# Shaping a minibinder against a PRD domain-containing protein

The target was a PRD domain-containing protein from Helcococcus kunzii, possibly a single domain of it. Its binding site spanned several helices and adjoining loops, mixing hydrophobic surface with polar and charged side chains.

Target sequence: MMKERLEILLNSGVITQDIYDYSYKIYKKYFEKEEFNKDKVNIFITHLAMSLKRINEGDIIDKLDEDVYTQVKNSEVFYEALRFSKMIVNDLDVDIPNNEEEYLILHLGNILLERK

Starting 93-residue minibinder: MGKVEKYAEIILKLAKAGNYNEALRFLWKKVPPKLRISVAKRVIDELKSEGDKSEEIKKFIEQVEILKEVAGLSYFYYKGYKFSDFFKFSLNQ

Here is the predicted structure of the unmutated complex.
């Protein structure tokens, strides 16, 4: 299922092999054996792959809305989401700009709020 | 016929000929980024409106849905997001 999703992106030319490998590695390490909501995990891993693509291409997106991120910081899951994000970013060995990391934290917080 | 319809017809022709990967590559590489969501939606709607569908076409519809989702992610987060939508999105998924 996750492998098939990433293969579609790879074979369609959306992502490169390196991004496929990084994204699948993160999925297997942190998500595959956990009881997280599968749809939310699919969204996060797809977002991670697209984030890595943008970073590799030097494509800069708008910063996450300040009011939205303030609400994320005030949520009960913020520090867990922040720690989770730092672990993932460290495993990628890629410099993740702050504007991209804020979106990762948002999606990880979304997963943590909705754990099964 | 507009540009969205012309692109969708090319993709449908490729899919009906069994050239599924070519159809997906066309959607991503040849369709302008601003039209990808509309073209993907048109392809999906046309195929779903048909009667009995082969398993290959059903799988192809799922693949186009994934590319449409990815195209939406590329544009959706450019616009920012309200926190109320964040919680609503979490509860509804």
């Amino acid at each position: 299922m996750m492998k098939e999703r990433l293969e579609i992106l790879l074979n369609s030319g959306v992502i490169t092999q390196d991004i496929y490998d990084y994204s699948y590695k993160i999925y297997k390490k942190y998500f595959e054996k956990e009881e997280f909501n599968k749809d939310k995990v699919n969204i996060f891993i797809t977002h991670l792959a697209m984030s890595l693509k943008r970073i590799n291409e030097g494509d800069i997106i708008d910063k996450l809305d300040e009011d939205v991120y303030t609400q994320v910081k005030n949520s009960e899951v913020f520090y867990e989401a922040l720690r989770f994000s730092k672990m993932i970013v460290n495993d990628l060995d890629v410099d993740i700009p702050n504007n991209e990391e804020e979106y990762l934290i948002l999606h990880l917080g979304n997963i943590l709020l909705e754990r099964k | 016929m507009g540009k969205v319809e012309k692109y969708a017809e090319i993709i449908l022709k490729l899919a009906k000929a069994g050239n599924y990967n070519e159809a997906l590559r066309f959607l991503w590489k040849k369709v302008p980024p601003k039209l990808r969501i509309s073209v993907a939606k048109r392809v999906i709607d046309e195929l779903k409106s048909e009667g009995d569908k082969s398993e290959e076409i059903k799988k192809f519809i799922e693949q186009v849905e994934i590319l449409k989702e990815v195209a939406g992610l590329s544009y959706f987060y450019y616009k920012g997001y309200k926190f109320s939508d964040f919680f609503k999105f979490s509860l509804n998924q």

All structures and effects on binding described here were computed, not measured. Each variant was made from the reference, meaning the best design so far. Target residues are labelled as such, and all others belong to the binder.

## Helix 4 and the loop beyond it

The first variant combined Q63I, Y77W and F83L. On helix 4, Q63 had rested against target I8, and Y77 against target H47 and Y103, with a hydrogen bond to target H107. In the loop, F83 had grazed target V68. Were the binder to take on these mutations, the predicted result would be a large loss of binding. No reliable placement emerged, so contacts could not explain why.

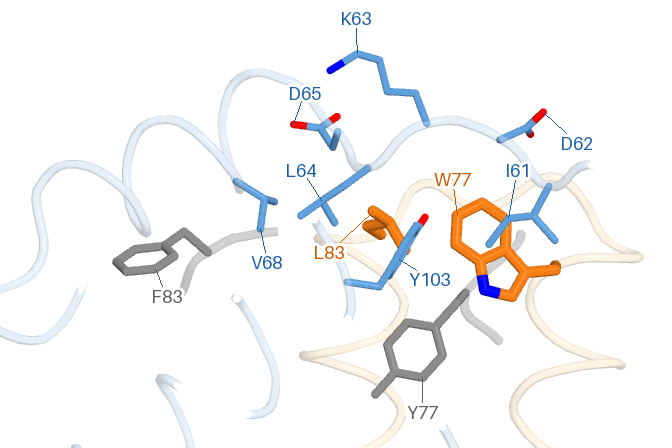
Y77W and F83L overlaid on the earlier pose near target I61, V68 and Y103, with old side chains gray, new ones orange and target residues blue. Each close-up shows one of several predicted models, with close polar atoms joined by dashes; the text counts only contacts that most of the models share.

Y77S and F83S replaced the same two rings with serine. The short version: better predicted binding. S77 met target I61, S83 had no lasting contact, and Y78 gained a hydrogen bond to target D59. Removing bulk may have let the binder settle more comfortably, although neither mutation was tested alone. This variant became the reference.

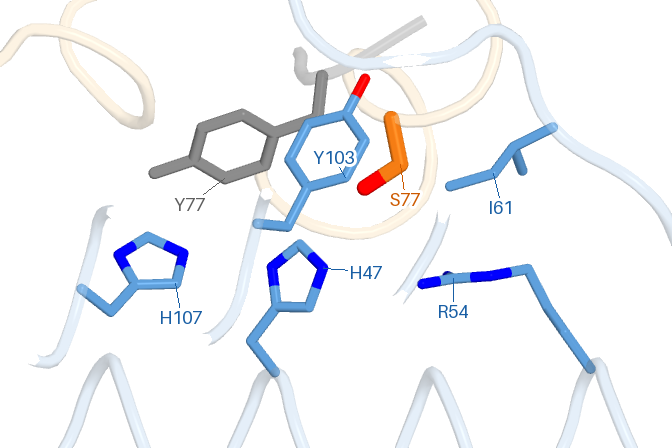
Y77S among target H47, R54, I61, Y103 and H107.

Next came L67K and F87V. L67 had lain against target I8 and S12, while F87 had by now nestled among target H47, Y103, L106 and H107. With both mutations in place, predicted binding fell steeply. No dependable complex emerged. Burying a lysine's charge or shrinking a well-surrounded ring could each have been costly.

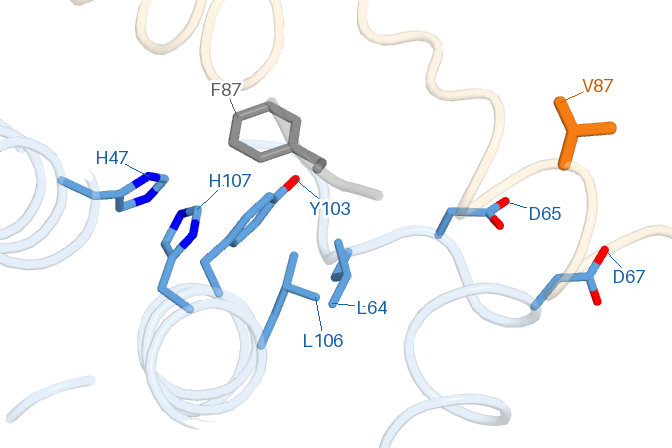
F87V overlaid on the earlier pose near target H47, L64, Y103, L106 and H107.

The S77D and K79E variant altered a serine touching target I61 and a lysine brushing target D62. It was predicted to be the weaker binder. Neither new residue held a contact, and Y78 lost target D59. Added negative charge probably suited this acidic target loop poorly.

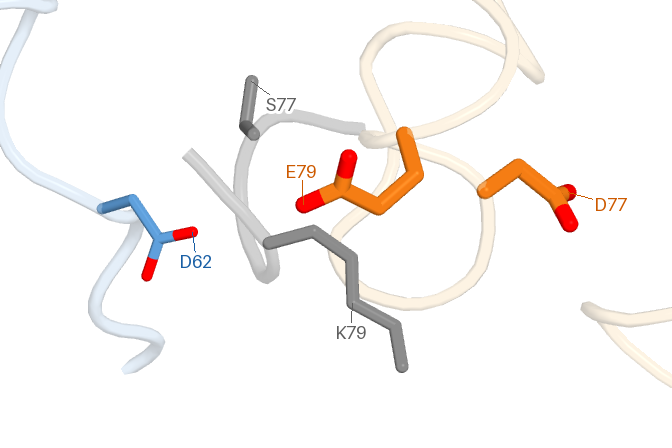
S77D and K79E near target D62, with the old binder overlaid on the new pose.

E69K and K82E reversed two charges. E69 had formed a salt bridge with target R5, and K82 had leaned on target D65. Were the binder to adopt both, the expected result would be much weaker binding. The binder shifted, leaving K69 without a steady partner and E82 skimming target I43 and H107. Either reversal could have repelled a former partner.

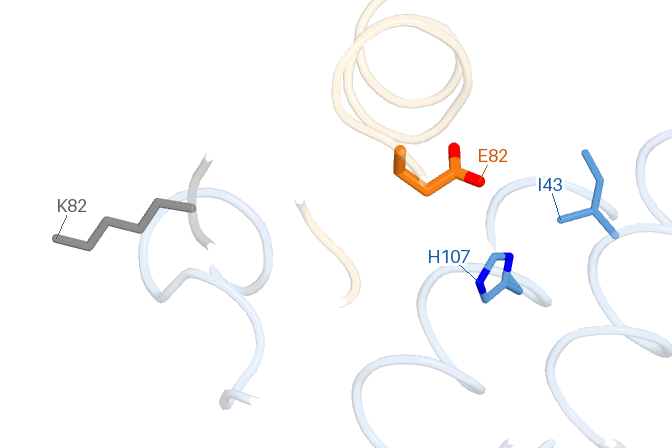
K82E near target I43 and H107, with the old binder overlaid on the new pose.

## Helix 2 and the aromatic side chains

R25E was paired with F89K. On helix 2, R25 had hydrogen-bonded to the backbone of target N11 and touched target S12. F89 had sat among target Q71, V72, S75, L106, G109, N110 and L113. The prediction, in short, was far worse binding. The pose moved, E25 only grazed target S12, and K89 found no stable contact. Lysine was plausibly a poor substitute in that partly hydrophobic pocket, though R25E may also have contributed.

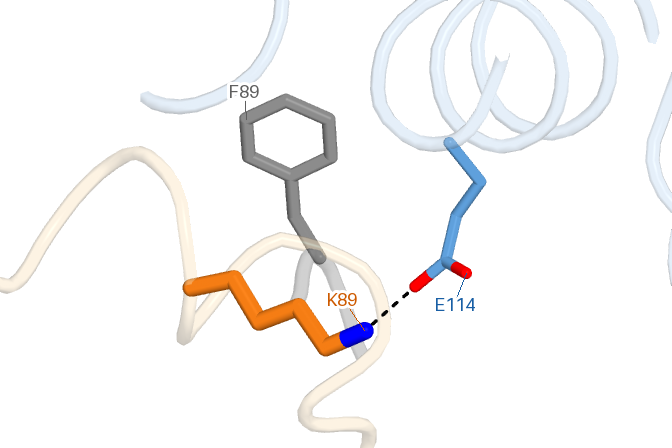
F89K near target E114, with the old binder overlaid on the new pose.

E69Q and F89W changed the salt bridge to target R5 and the ring lying between target V72 and L113. With these in place, modelled binding dropped sharply. Q69 hydrogen-bonded to target R5, but W89 held no contact, and F87 lost target H47 and Y103. Tryptophan may have been too large for the pocket.

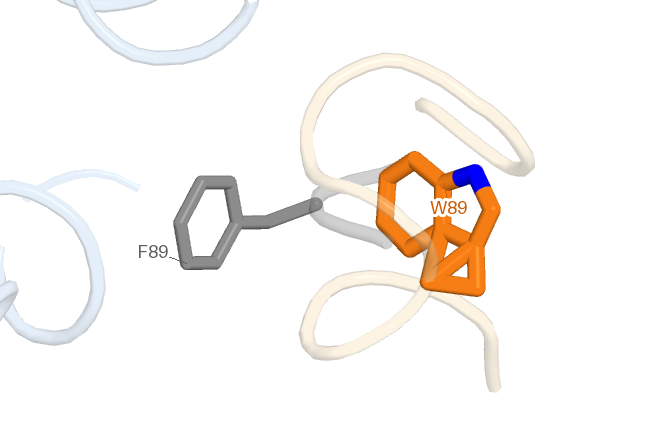
F89W with the old binder overlaid on the new pose and no target residue close enough to draw.

Another variant combined F89W, in that same pocket, with Y78Q. Y78 had touched target I61 and hydrogen-bonded to target D59. This was computed to be a much weaker binder. In a shifted pose, Q78 met target Y103, W89 again lacked a partner, and F87 lost much of its packing. The repetition cast suspicion on tryptophan without isolating it.

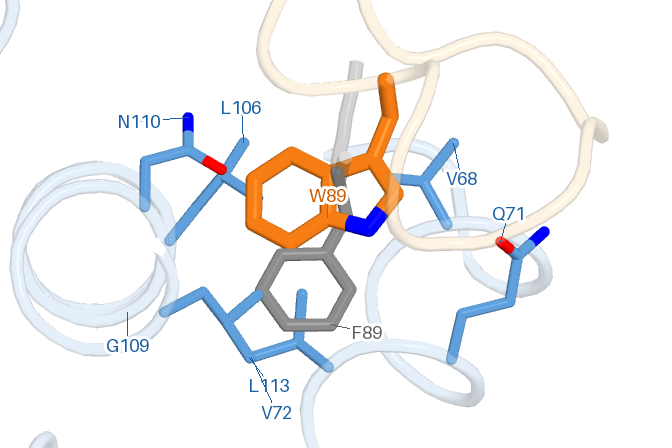
F89W with target V68, Q71, V72, L106 and L113.

L24Y, S77W and Y78L came together. L24 had grazed target S12, S77 had touched target I61, and Y78 had engaged target D59 and I61. Were the binder to accept all three, a large loss of binding would be expected. Its position could not be modelled reliably. Both variants with tryptophan at 77 had ended this way, suggesting crowding there.

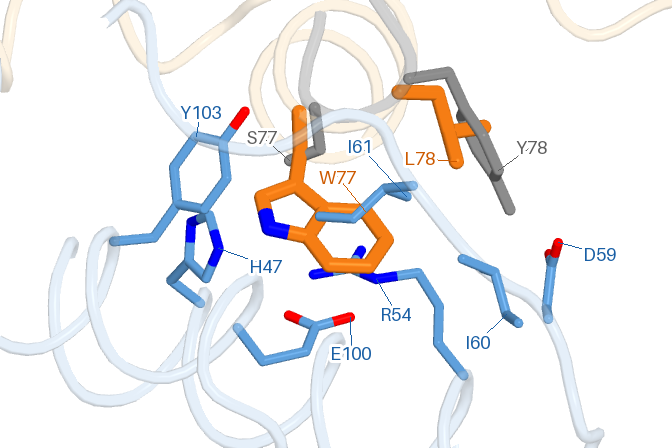
S77W and Y78L overlaid on the earlier pose near target H47, R54, D59, I61 and Y103.

N21Q, S74Q and F86Y changed lightly engaged positions. N21 had no regular partner, S74 had skimmed target M50, and F86 had brushed target H107. The short version: binding was predicted to be stronger. Q21 hydrogen-bonded to target S12 and the backbone of target N11, while Q74 lay against target M50 and hydrogen-bonded to target R54. Y86 remained peripheral, and S77 gained a backbone hydrogen bond with target D62. The longer glutamines probably bridged gaps their predecessors could not. All three mutations entered the reference.

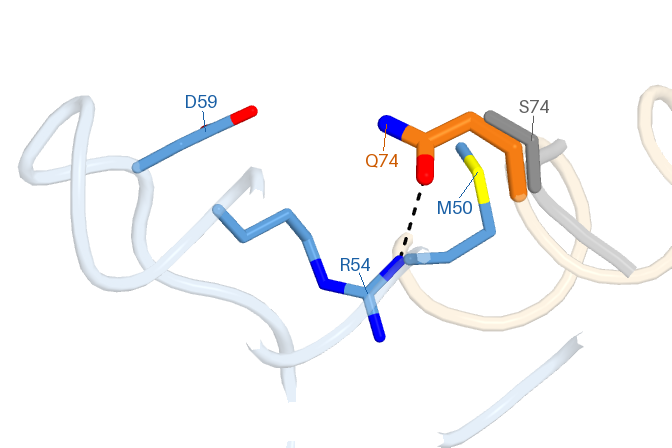
S74Q beside target M50, R54 and D59.

## The face of helix 4 and the binder's tail

L73H and S90L replaced a leucine resting on target T46 and a serine whose backbone hydrogen-bonded to target N110. With both in place, predicted binding fell a long way. H73 touched target T46, H47 and M50, but L90 lost the backbone bond, and hydrogen bonds to target R54 and D59 disappeared. The added contacts apparently did not compensate.

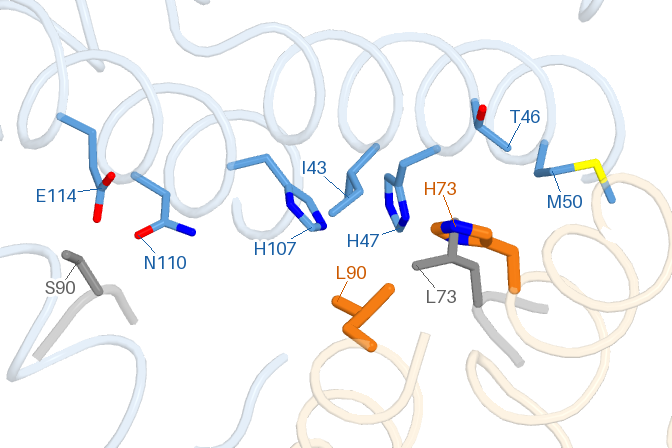
L73H and S90L with target T46, H47, M50, H107 and N110.

The E69Q and F76P variant altered the partner of target R5 and a phenylalanine with no consistent target contact. It was predicted to be by far the weaker binder. Q69 hydrogen-bonded to target R5 and P76 met target H47, I61 and Y103, but S77 lost target I61 and D62. Proline lacks the backbone hydrogen that a helix uses for bonding, so it may have distorted helix 4.

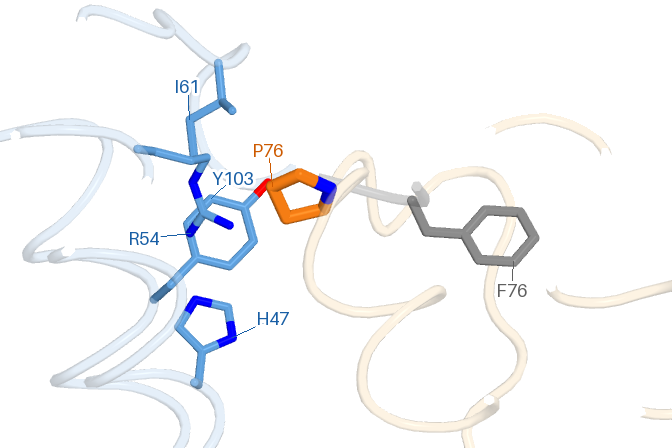
F76P among target H47, R54, I61 and Y103.

V70A was tried with K82I. V70 had contacted target L9, T46 and M50, while K82 had touched target D65 and formed a salt bridge with target D67. Were the binder to take on both, the predicted result would be little change in binding. The pose shifted: A70 kept target M50, I82 disengaged, I66 gained target L9 and L73 gained target H47. Gains and losses may have balanced, and the reference stayed unchanged.

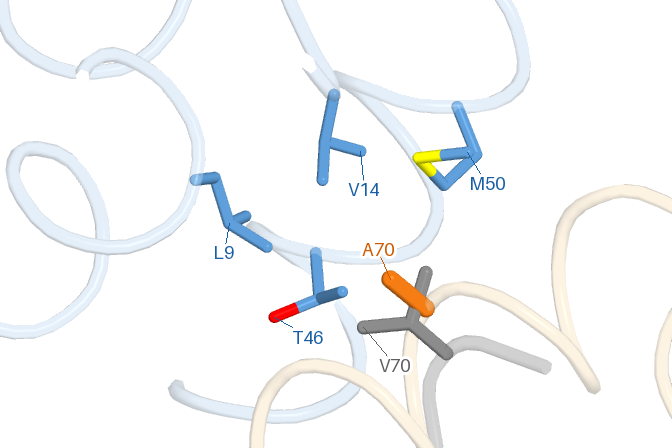
V70A beside target L9, V14, T46 and M50.

L24Y, E69K and Q93E followed. L24 had lightly touched target I8 and S12, E69 had paired with target R5, and Q93 had grazed target K40. In brief: much worse binding was expected. There was no trustworthy pose to inspect, but repulsion between K69 and target R5 would fit both variants carrying that lysine.

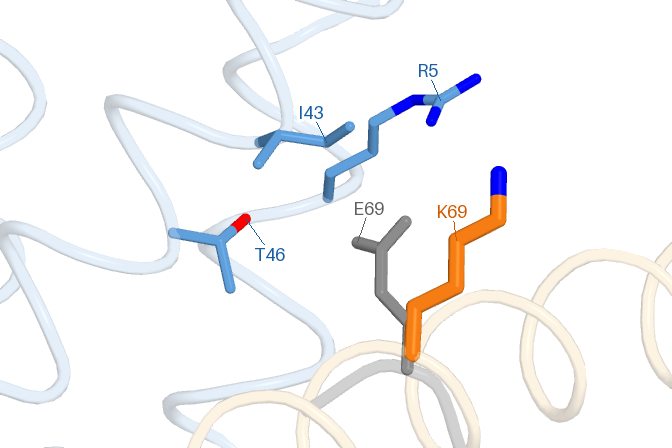
E69K with target R5, I43 and T46.

E69M and S90L changed the residues bonded to target R5 and N110, respectively. With this pair in place, computed binding declined steeply. M69 met target T46 instead of R5. L90 kept its backbone bond and touched target L106 and H107, while S77 lost its bond to target D62. Leaving target R5 without its polar partner may have hurt, as may the bulkier tail residue.

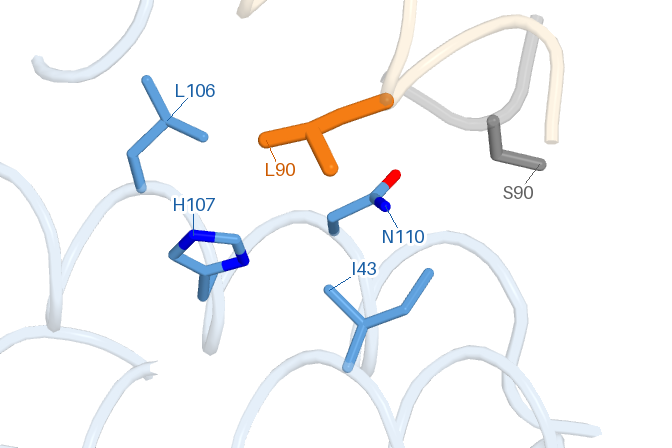
S90L near target I43, L106, H107 and N110, with the old binder overlaid on the new pose.

The Y78D and S90L variant replaced the ring against target D59 and I61, along with the serine at target N110. It was expected to be the weaker binder. D78 merely brushed target D62, while L90 kept the backbone bond and met target I43 and H107. Aspartate probably sacrificed useful packing and brought unwelcome charge to the acidic loop.

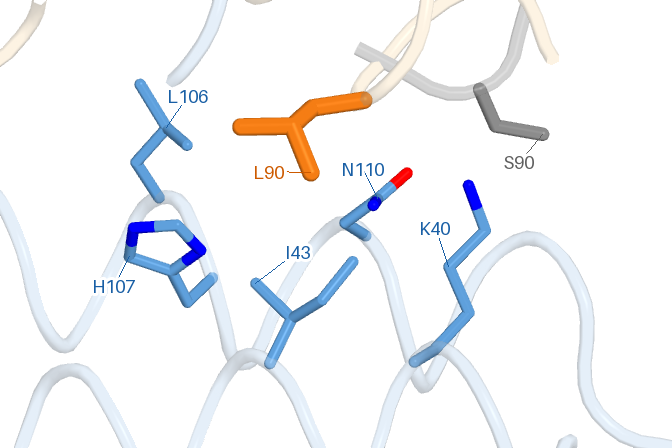
S90L near target K40, I43, L106, H107 and N110, with the old binder overlaid on the new pose.

E69Q and V70A were then combined. E69 had held the salt bridge to target R5, and V70 had touched target L9, T46 and M50. Were the binder to adopt this pair, the predicted result would be improved binding. Q69 hydrogen-bonded to target R5 and A70 retained target M50. L24 gained target I8 and I66 gained target I8 and L9, although Q74 lost its bond to target R54. A smaller side chain may have let neighbouring residues pack closer. Both mutations joined the reference. Neither had brought a gain with earlier partners, which showed how hard it is to judge one mutation from a combination.

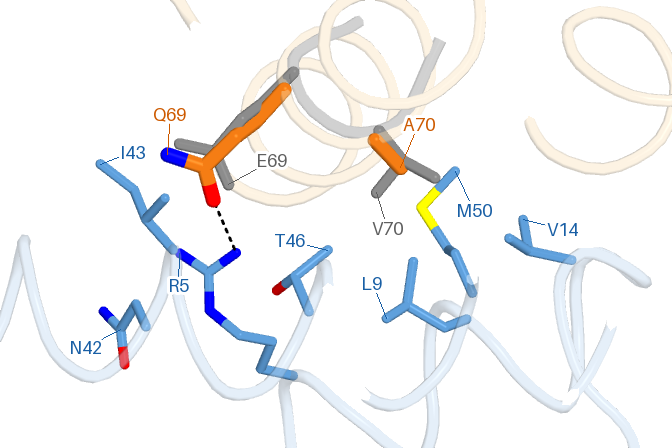
V70A and E69Q with target R5, L9, T46 and M50.

L73H and F87V changed a leucine against target T46 and H47 and a ring surrounded by target H47, L64, Y103, L106 and H107. The short version: worse predicted binding. The binder shifted and H73 hydrogen-bonded to target H47, but V87 made no lasting contact. Lost aromatic packing was a plausible cause, though each mutation had also appeared in an earlier setback.

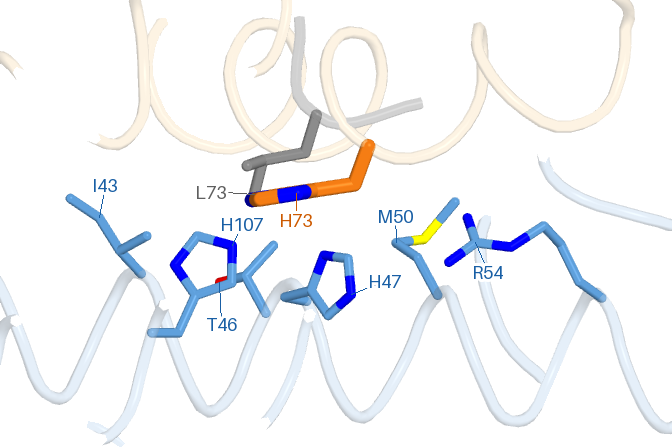
L73H among target T46, H47, M50 and R54.

## What the target wants from a binder

The best design carried N21Q, E69Q, V70A, S74Q, Y77S, F83S and F86Y. It was predicted to bind far better than the starting design, with a confidently modelled interface.

Final sequence: MGKVEKYAEIILKLAKAGNYQEALRFLWKKVPPKLRISVAKRVIDELKSEGDKSEEIKKFIEQVEILKQAAGLQYFSYKGYKSSDYFKFSLNQ

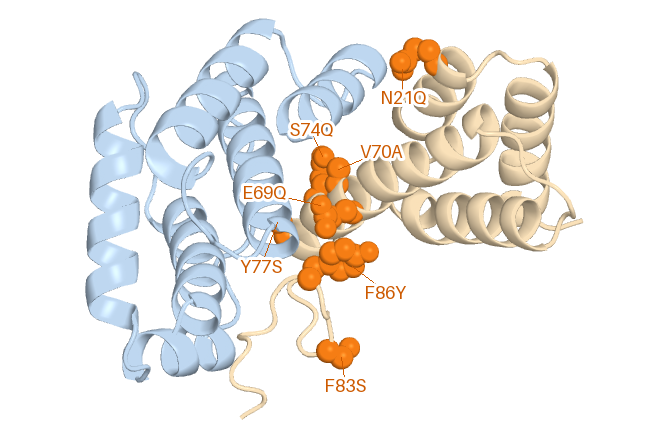
The final complex, with the target pale blue, the binder pale orange and side chains that differ from the start as orange spheres.

The predictions favored phenylalanine at binder positions 87 and 89, the first against target H47, L64 and Y103 and the second among target V72, L106 and L113. Nearby, S90 hydrogen-bonded to target N110. On helix 2, Q21 and R25 supplied hydrogen bonds around target N11 and S12, while W28 covered target V14 and M50.

On helix 4, the favored design kept hydrophobic I66, L67 and L73, with small residues at 70 and 77, glutamine at 74 against target M50, and tyrosine at 78 against target D59 and I61. Position 69 suited a hydrogen-bond acceptor for target R5, with no need for a negative charge alongside A70.

Because mutations always came in groups, the cautions remain inferences. The predictions disfavored lysine at 67 or 69, acidic residues at 77 to 79, tryptophan at 77, proline at 76, histidine at 73, leucine at 90, and every replacement tried for F87 and F89.